# A helical minibinder on a mycobacterial PUA domain

The covered surface ran from a short helix and its adjoining loops across to the neighbouring strands of the target, a PUA domain-containing protein from a Mycobacterium species. The binder had 94 residues and four helices.

Target sequence: MRYAAEAAGSLTLDEGAVRAVVAQRRSLLAAGITTISGRFYAGDVVELRGPDATMVARGVVAYDATELATMMGRSTTDLPGELRRPAVHADDLVAVQPAK

Starting binder: SREELRRRLERYRLLRELALEPKAAEIEEGARREKELAIRRLEEAAAKMPEGSPARRRVEEIIREVREMEVRTAEQLLAFIEGMIAKLERELAQ

Folding the sequences together gives this model.
Amino acid sequence: MRYAAEAAGSLTLDEGAVRAVVAQRRSLLAAGITTISGRFYAGDVVELRGPDATMVARGVVAYDATELATMMGRSTTDLPGELRRPAVHADDLVAVQPAK
Amino acid sequence: SREELRRRLERYRLLRELALEPKAAEIEEGARREKELAIRRLEEAAAKMPEGSPARRRVEEIIREVREMEVRTAEQLLAFIEGMIAKLERELAQ
Repeated sequence: MRYAAEAAGSLTLDEGAVRAVVAQRRSLLAAGITTISGRFYAGDVVELRGPDATMVARGVVAYDATELATMMGRSTTDLPGELRRPAVHADDLVAVQPAK
Repeated sequence: SREELRRRLERYRLLRELALEPKAAEIEEGARREKELAIRRLEEAAAKMPEGSPARRRVEEIIREVREMEVRTAEQLLAFIEGMIAKLERELAQ
């Protein structure tokens, strides 16, 4: 069982992915990831950061860090079928509240 | 289980094919460019803030975090993937 503890790593998203995740409550796709930091495995909690590197959400990743590093920046249609699951499913996202 | 090992091996073989595509180098370069742009924008923003201010300190901390982010090279990814394939092939051979 995963604890609500410190995140295992982070993903940086492009502007479109931030809108999709934060405003539209959609799953994060590999195409929207621009940078990956940390070592994590599928099921771990990671921080999602906008292009300015500020945290915009937290989420449970569906892939290990190295798998995502290989898949990132690729559209879903350019991935093999076994790798077409979102990087973070919408049901596994927790948006961060606006700035205090 | 042997079935789980076979599934993992097939996944890594698919990842190897992706890492060998010319697009892998494009993705690496794009990630490197995005990191550089983020740092540049943050530095410009910090320069407009009073030295020592709480807002400037927060931006400077973010800059340090971004600089510490490593962009994995296509060669590093491929090396890791090949190592995993070899490990899984050995486990399945036992």

Every structure here, and every gain, loss or tie, was calculated rather than measured. Each mutant was made from the current lead, initially the starting binder, and compared with it. Edited residues are always the binder's, and their contact partners the target's.

## Around the target's Met72 and Arg74

The first mutant had histidine in place of Ala24, which grazed Arg74, and asparagine in place of Ala31, which grazed Thr34, Thr35 and Met72. It was predicted to bind much worse. Both new residues made only glancing contacts, and binder Ile27 lost target Met72, so larger side chains may have shifted helix 2.

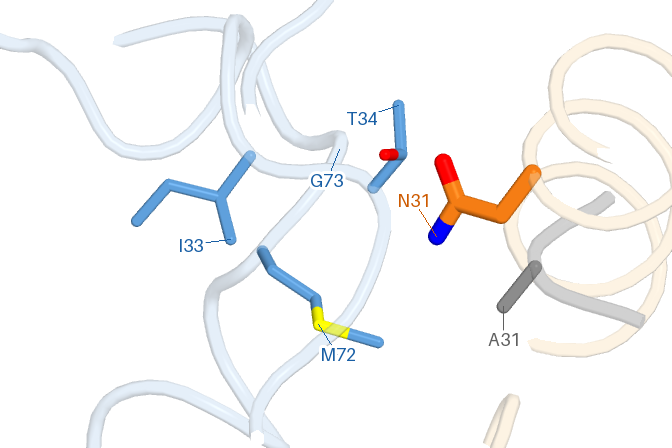
Asparagine (orange) in place of Ala31 (gray), with target Ile33, Thr34, Met72 and Gly73 (blue). Only one of the repeated predictions is pictured each time, with dashes for its possible hydrogen bonds; some don't hold up in repeat predictions, and the text doesn't count them.

Next came methionine in place of Ile27, which lay against Met72 and Arg74, with glutamine in place of Ala31. The calculation strongly disfavored the pair. Gln31 reached Met72, but Met27 hardly engaged the target, perhaps fitting less snugly than branched isoleucine.

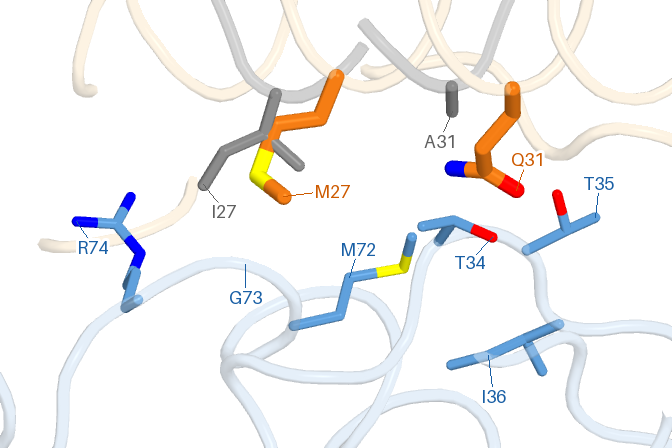
Methionine in place of Ile27 and glutamine in place of Ala31, with target Thr34, Thr35, Met72 and Arg74.

Aspartate in place of Glu21, salt-bridged to Arg74, was paired with leucine in place of Met69, which rested on Ser37. This was a poorer predicted binder. Asp21 kept the bridge, but Leu69 only brushed Ser37 and binder Glu65 lost its bridge to Arg49, possibly loosening the strand side.

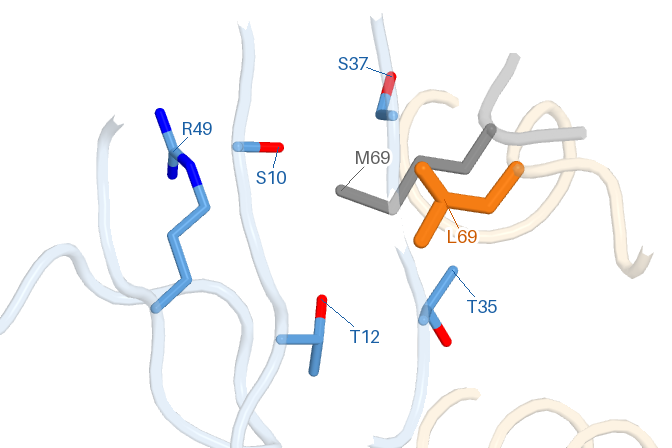
Leucine in place of Met69, with target Thr35, Ser37 and Arg49.

## Helix 1 and the loop before helix 4

Leucine in place of Arg11, which bridged to Glu67 and touched Leu83, came with aspartate in place of Glu70, which skimmed Ile36. The predicted effect was strongly negative. The binder could not be placed reliably, leaving the loss of arginine's charge and reach as only a guess at the cause.

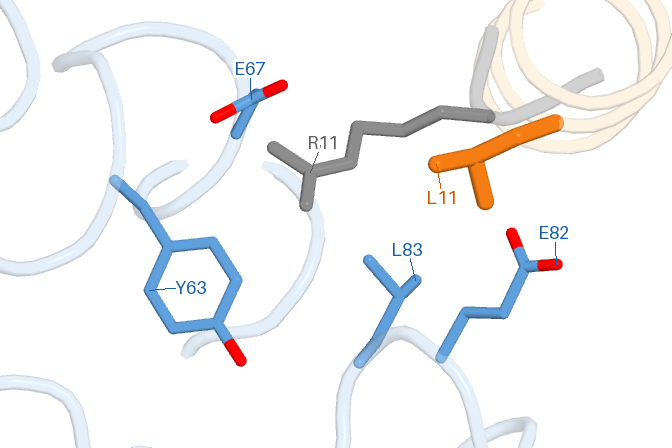
Leucine in place of Arg11, overlaid on the earlier pose, with target Glu67, Glu82 and Leu83.

Another mutant had glutamate in place of Leu15, nestled among Glu67, Thr70 and Leu83, and threonine in place of Arg72, hydrogen-bonded to the Gly38 backbone. It was predicted to bind far worse, with no dependable placement. Burying a carboxylate beside Glu67 could be costly, and threonine was probably too short to reach Gly38.

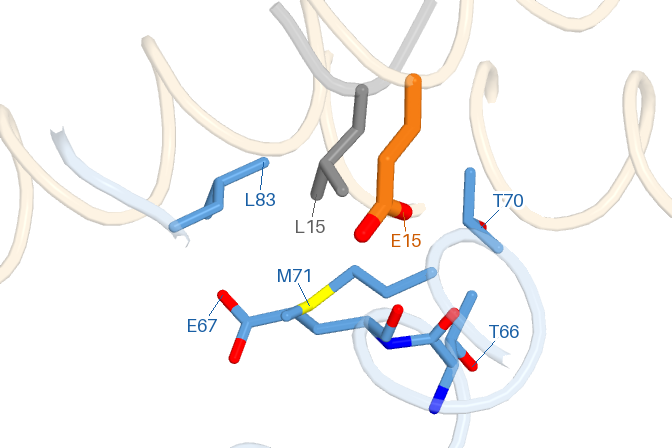
Glutamate in place of Leu15, overlaid on the earlier pose, with target Glu67, Thr70 and Leu83.

## Helices 3 and 4 and their surroundings

Leucine in place of Ile62, against Ala53, was combined with tyrosine in place of Phe80, against Thr66. The calculation favored this mutant, which became the current lead. Both residues kept their partners, so the contacts did not explain the gain.

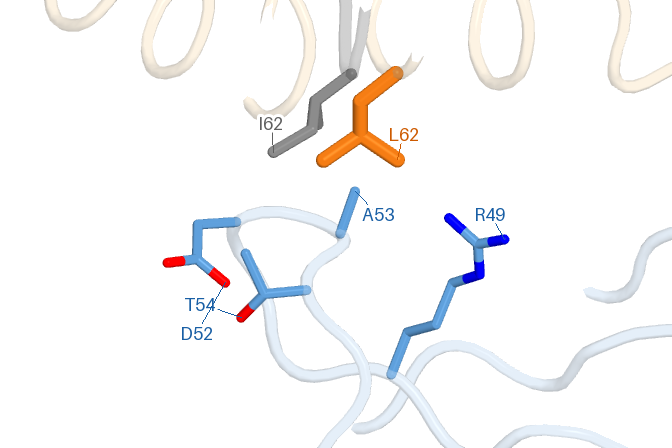
Leucine in place of Ile62, with target Arg49, Asp52, Ala53 and Thr54.

Phenylalanine in place of Val66, which grazed Ala53, went with threonine in place of Leu77, which sat on Ala69. The result was a much poorer predicted binder. Phe66 met Arg49, but binder Leu62 and Met69 lost Ala53 and Arg49 respectively, and Thr77 scarcely reached the target helix. Crowding at one site and lost nonpolar contact at the other could both have contributed.

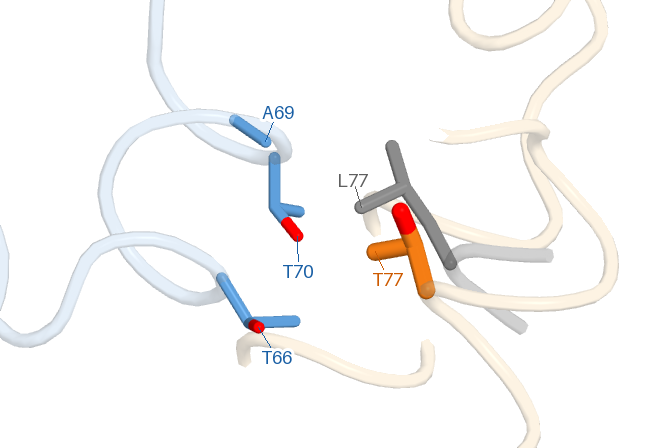
Threonine in place of Leu77, with target Thr66, Ala69 and Thr70.

Alanine in place of Glu10, close to the like-charged Glu82, accompanied methionine in place of Arg72, the partner of Gly38. The predicted effect was sharply negative, and the binder's position became uncertain. Methionine's side chain could not donate the hydrogen bond, which may have outweighed any relief of repulsion.

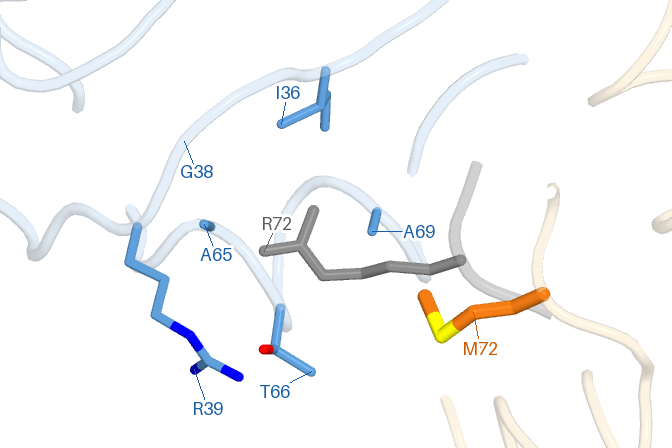
Methionine in place of Arg72, overlaid on the earlier pose, with target Gly38, Arg39 and Ala69.

## The Arg74 loop and the target strands

Asparagine in place of Glu21, bridged to Arg74, was tried with glutamine in place of Lys35, which brushed Thr35. This mutant was heavily disfavored by the calculation. Asn21 only grazed Arg74, and Gln35 had no consistent partner. Unlike the earlier aspartate, neutral asparagine could not form the salt bridge, a plausible part of the cost.

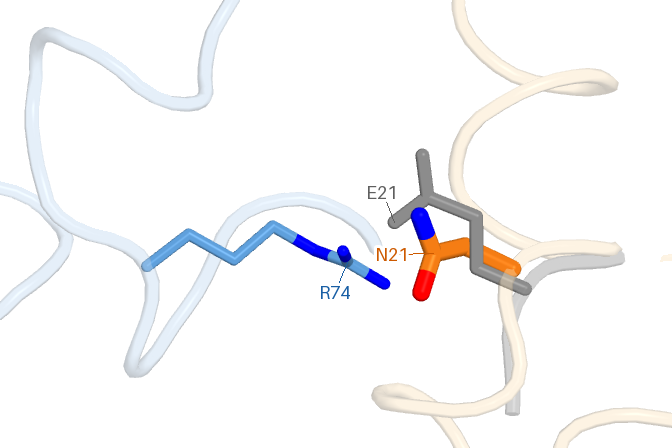
Asparagine in place of Glu21, with target Arg74.

Proline in place of Ala31, near Thr34, Thr35 and Met72, came with arginine in place of Glu70, near Ile36. The mutant was predicted to bind far worse. No trustworthy complex emerged; proline, lacking a backbone NH, may have distorted helix 2.

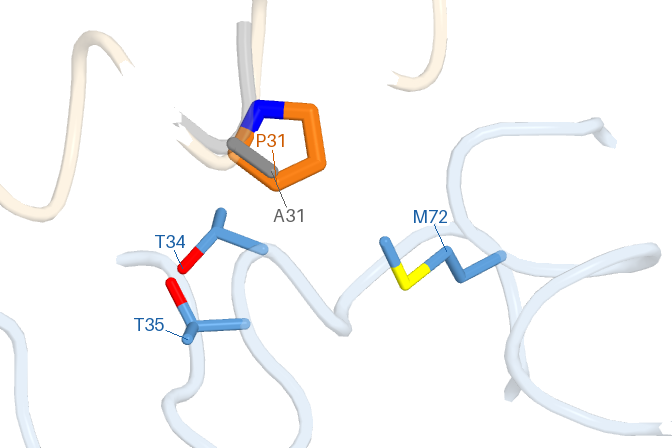
Proline in place of Ala31, with target Thr34, Thr35 and Met72.

Arginine in place of Leu62, on Ala53, was paired with methionine in place of Arg72, bonded to Gly38. The predicted effect was large and negative. Arg62 kept Ala53 and added a hydrogen bond to Thr54, but the Gly38 bond vanished and binder Met69 left Ser37 and Arg49, suggesting a displaced loop.

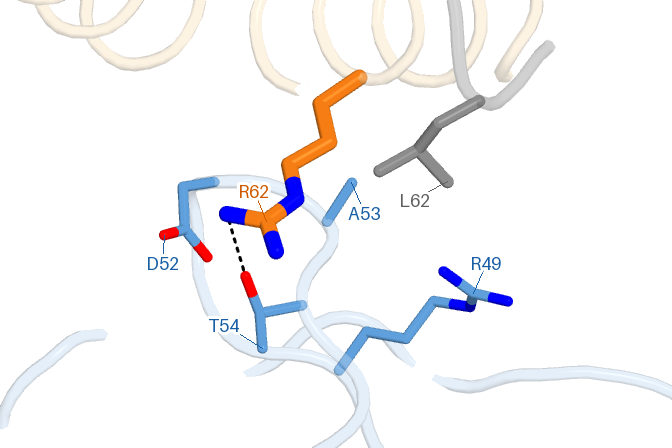
Arginine in place of Leu62, with target Arg49, Asp52, Ala53 and Thr54.

## Along the target helix

Glutamine in place of Leu18, which lay on Arg74 and Pro80 and made a backbone hydrogen bond with Arg74, joined leucine in place of Tyr80, on Thr66. This was a far poorer predicted binder, without a reliable docking position. Losing either the nonpolar side chain or the aromatic ring might have been responsible.

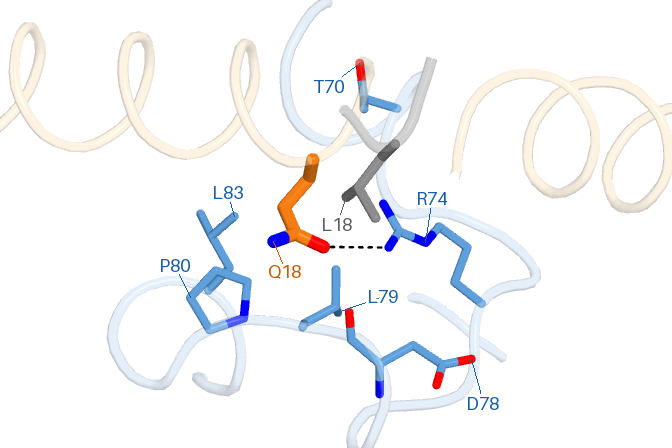
Glutamine in place of Leu18, with target Thr70, Arg74 and Pro80.

Arginine in place of Tyr12, which skimmed Asp64 and Glu67, came with glutamate in place of Tyr80, on Thr66. The calculation strongly disfavored them. Yet Arg12 bridged to both acids and Glu80 hydrogen-bonded to Thr66. These polar contacts may not have repaid the loss of two rings, and binder Arg72 now approached the like-charged Arg39.

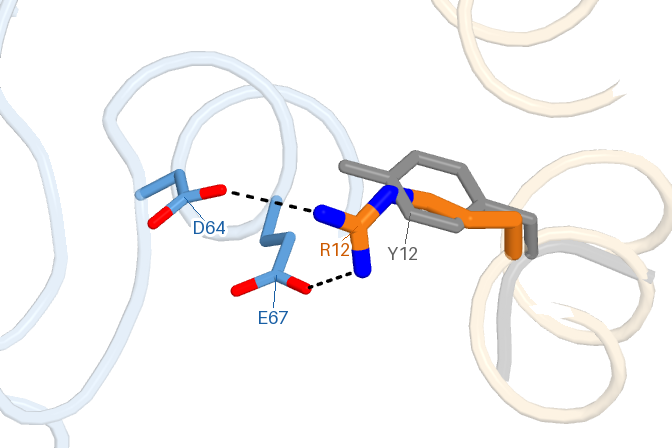
Arginine in place of Tyr12, with target Asp64 and Glu67.

## The strands and the Asp52 loop

Aspartate in place of Glu34, against Thr34, was combined with arginine in place of Glu70, beside Ile36. The mutant was predicted to bind much worse. Both contacts persisted, but binder Arg72 lost Gly38 and Met69 lost Arg49, so the charge reversal between them may have disturbed their loop.

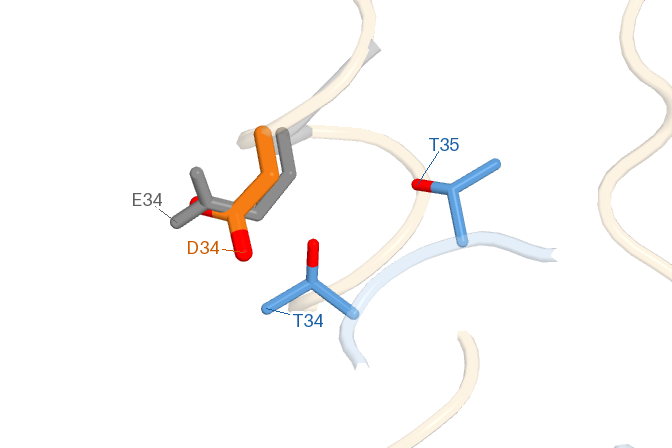
Aspartate in place of Glu34, with target Thr34 and Thr35.

Glutamine in place of Ala38, which grazed Pro51, accompanied phenylalanine in place of Tyr80, on Thr66. The predicted effect was about neutral, and the current lead stayed. Gln38 hydrogen-bonded to the Gly50 and Pro51 backbone, while binder Met69 lost Arg49, perhaps offsetting this. Phe80 kept Thr66, suggesting that the ring mattered more than the hydroxyl.

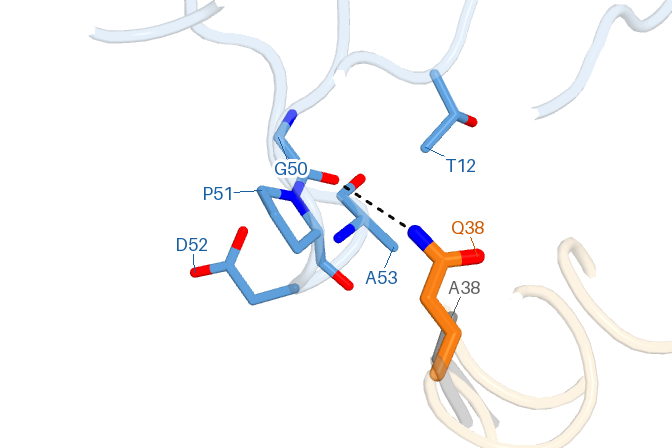
Glutamine in place of Ala38, with target Gly50, Pro51 and Ala53.

Arginine in place of Ala45, which had no stable partner, came with glutamate in place of Met69, against Ser37 and Arg49. This mutant was predicted to bind better and became the current lead. Arg45 bridged to Asp52, Glu69 bridged to Arg49 while keeping Ser37, and binder Ala38, Arg41 and Leu42 closed onto Asp52. Complementary charges probably helped, though neither edit was tested alone.

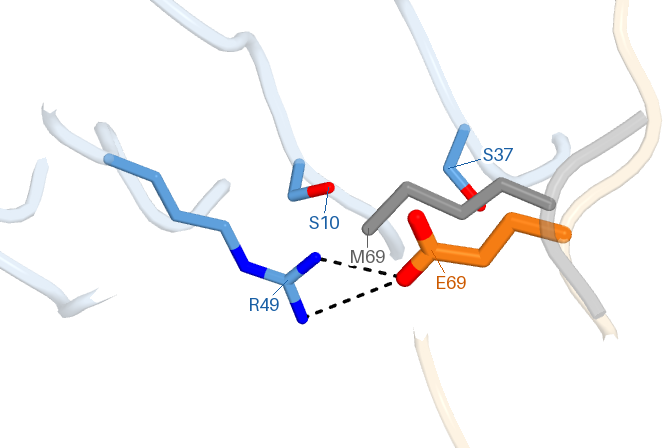
Glutamate in place of Met69, with target Ser10, Ser37 and Arg49.

## The Gly38 loop and the interface rim

Glutamine in place of Glu34, on Thr34, was paired with glutamine in place of Arg72, bonded to Gly38. It made a much poorer predicted binder. Gln34 kept its contact, whereas Gln72 only brushed Ala69, apparently unable to reproduce arginine's hydrogen bond.

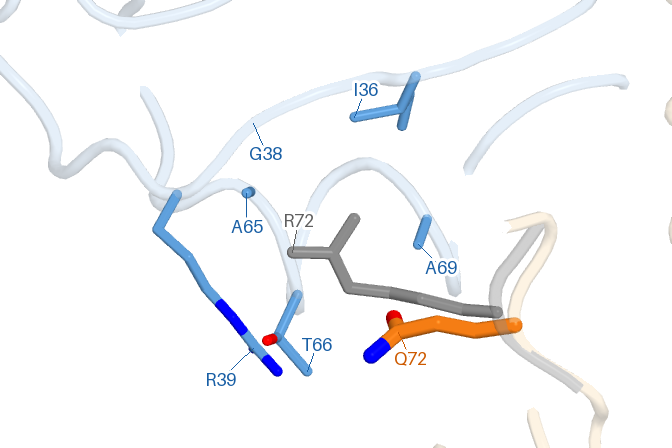
Glutamine in place of Arg72, with target Gly38, Arg39 and Ala69.

Alanine in place of Glu10, now only grazing Glu82, came with proline in place of Glu51, which had no lasting target contact. Predicted binding was essentially unchanged, and neither edit was kept. Neither new residue engaged the target. This tolerance of Ala10 pointed to the Arg72 edit as the likelier cause of their earlier joint loss.

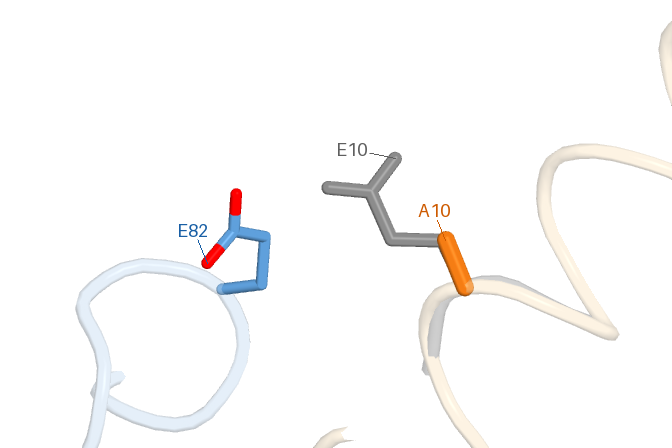
Alanine in place of Glu10, with target Glu82.

Methionine in place of Arg72, bonded to Gly38, was then combined with glutamine in place of Leu77, on Thr66 and Ala69. The calculation strongly disfavored this mutant. The new methionine had no consistent partner and Gln77 kept only Ala69, so both the lost hydrogen bond and reduced nonpolar contact probably counted.

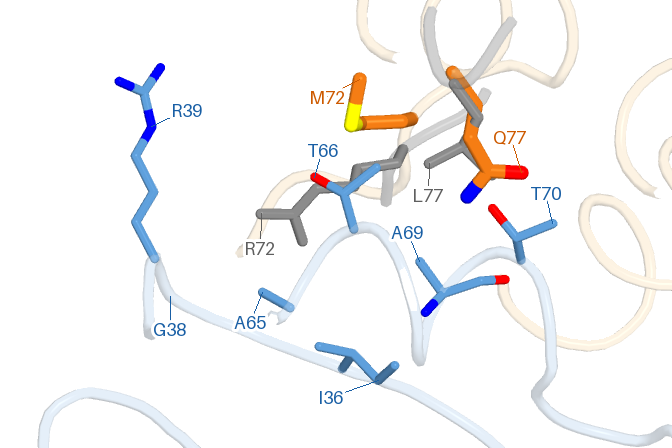
Glutamine in place of Leu77 and methionine in place of Arg72, with target Gly38, Thr66 and Ala69.

## What the target surface asks of a binder

The best design carried Arg45, Leu62, Glu69 and Tyr80. It was predicted to bind far better than the start, with a confidently modelled interface.

Final binder: SREELRRRLERYRLLRELALEPKAAEIEEGARREKELAIRRLEERAAKMPEGSPARRRVEELIREVREEEVRTAEQLLAYIEGMIAKLERELAQ

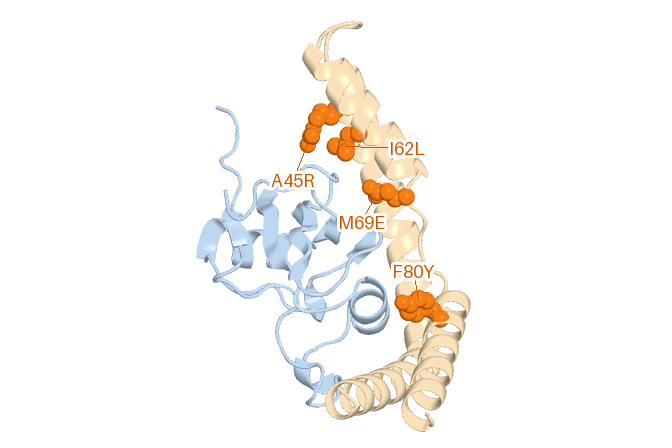
The final complex, with the target pale blue, the binder pale orange and the changed side chains as orange spheres.

Because all edits came in pairs, individual preferences remained inferences. The predictions favored nonpolar binder residues at 15, 18 and 27, covering target Thr70, Met72, Arg74, Pro80 and Leu83, with Arg11 alongside. They also favored leucine at 62 against target Ala53, leucine at 77 against Thr66 and Ala69, and an aromatic ring at 80 over Thr66.

Around these, they favored glutamates at binder positions 21 and 69, facing target Arg74 and Arg49, and arginine at 45, facing Asp52. Arginine at 72, reaching the target's Gly38 backbone, had the most repeated support: every mutant lacking it was a far poorer predicted binder.

The calculations argued against replacing the small Ala31, altering Glu70, or trading nonpolar and aromatic contacts for polar ones, even where new hydrogen bonds or salt bridges appeared.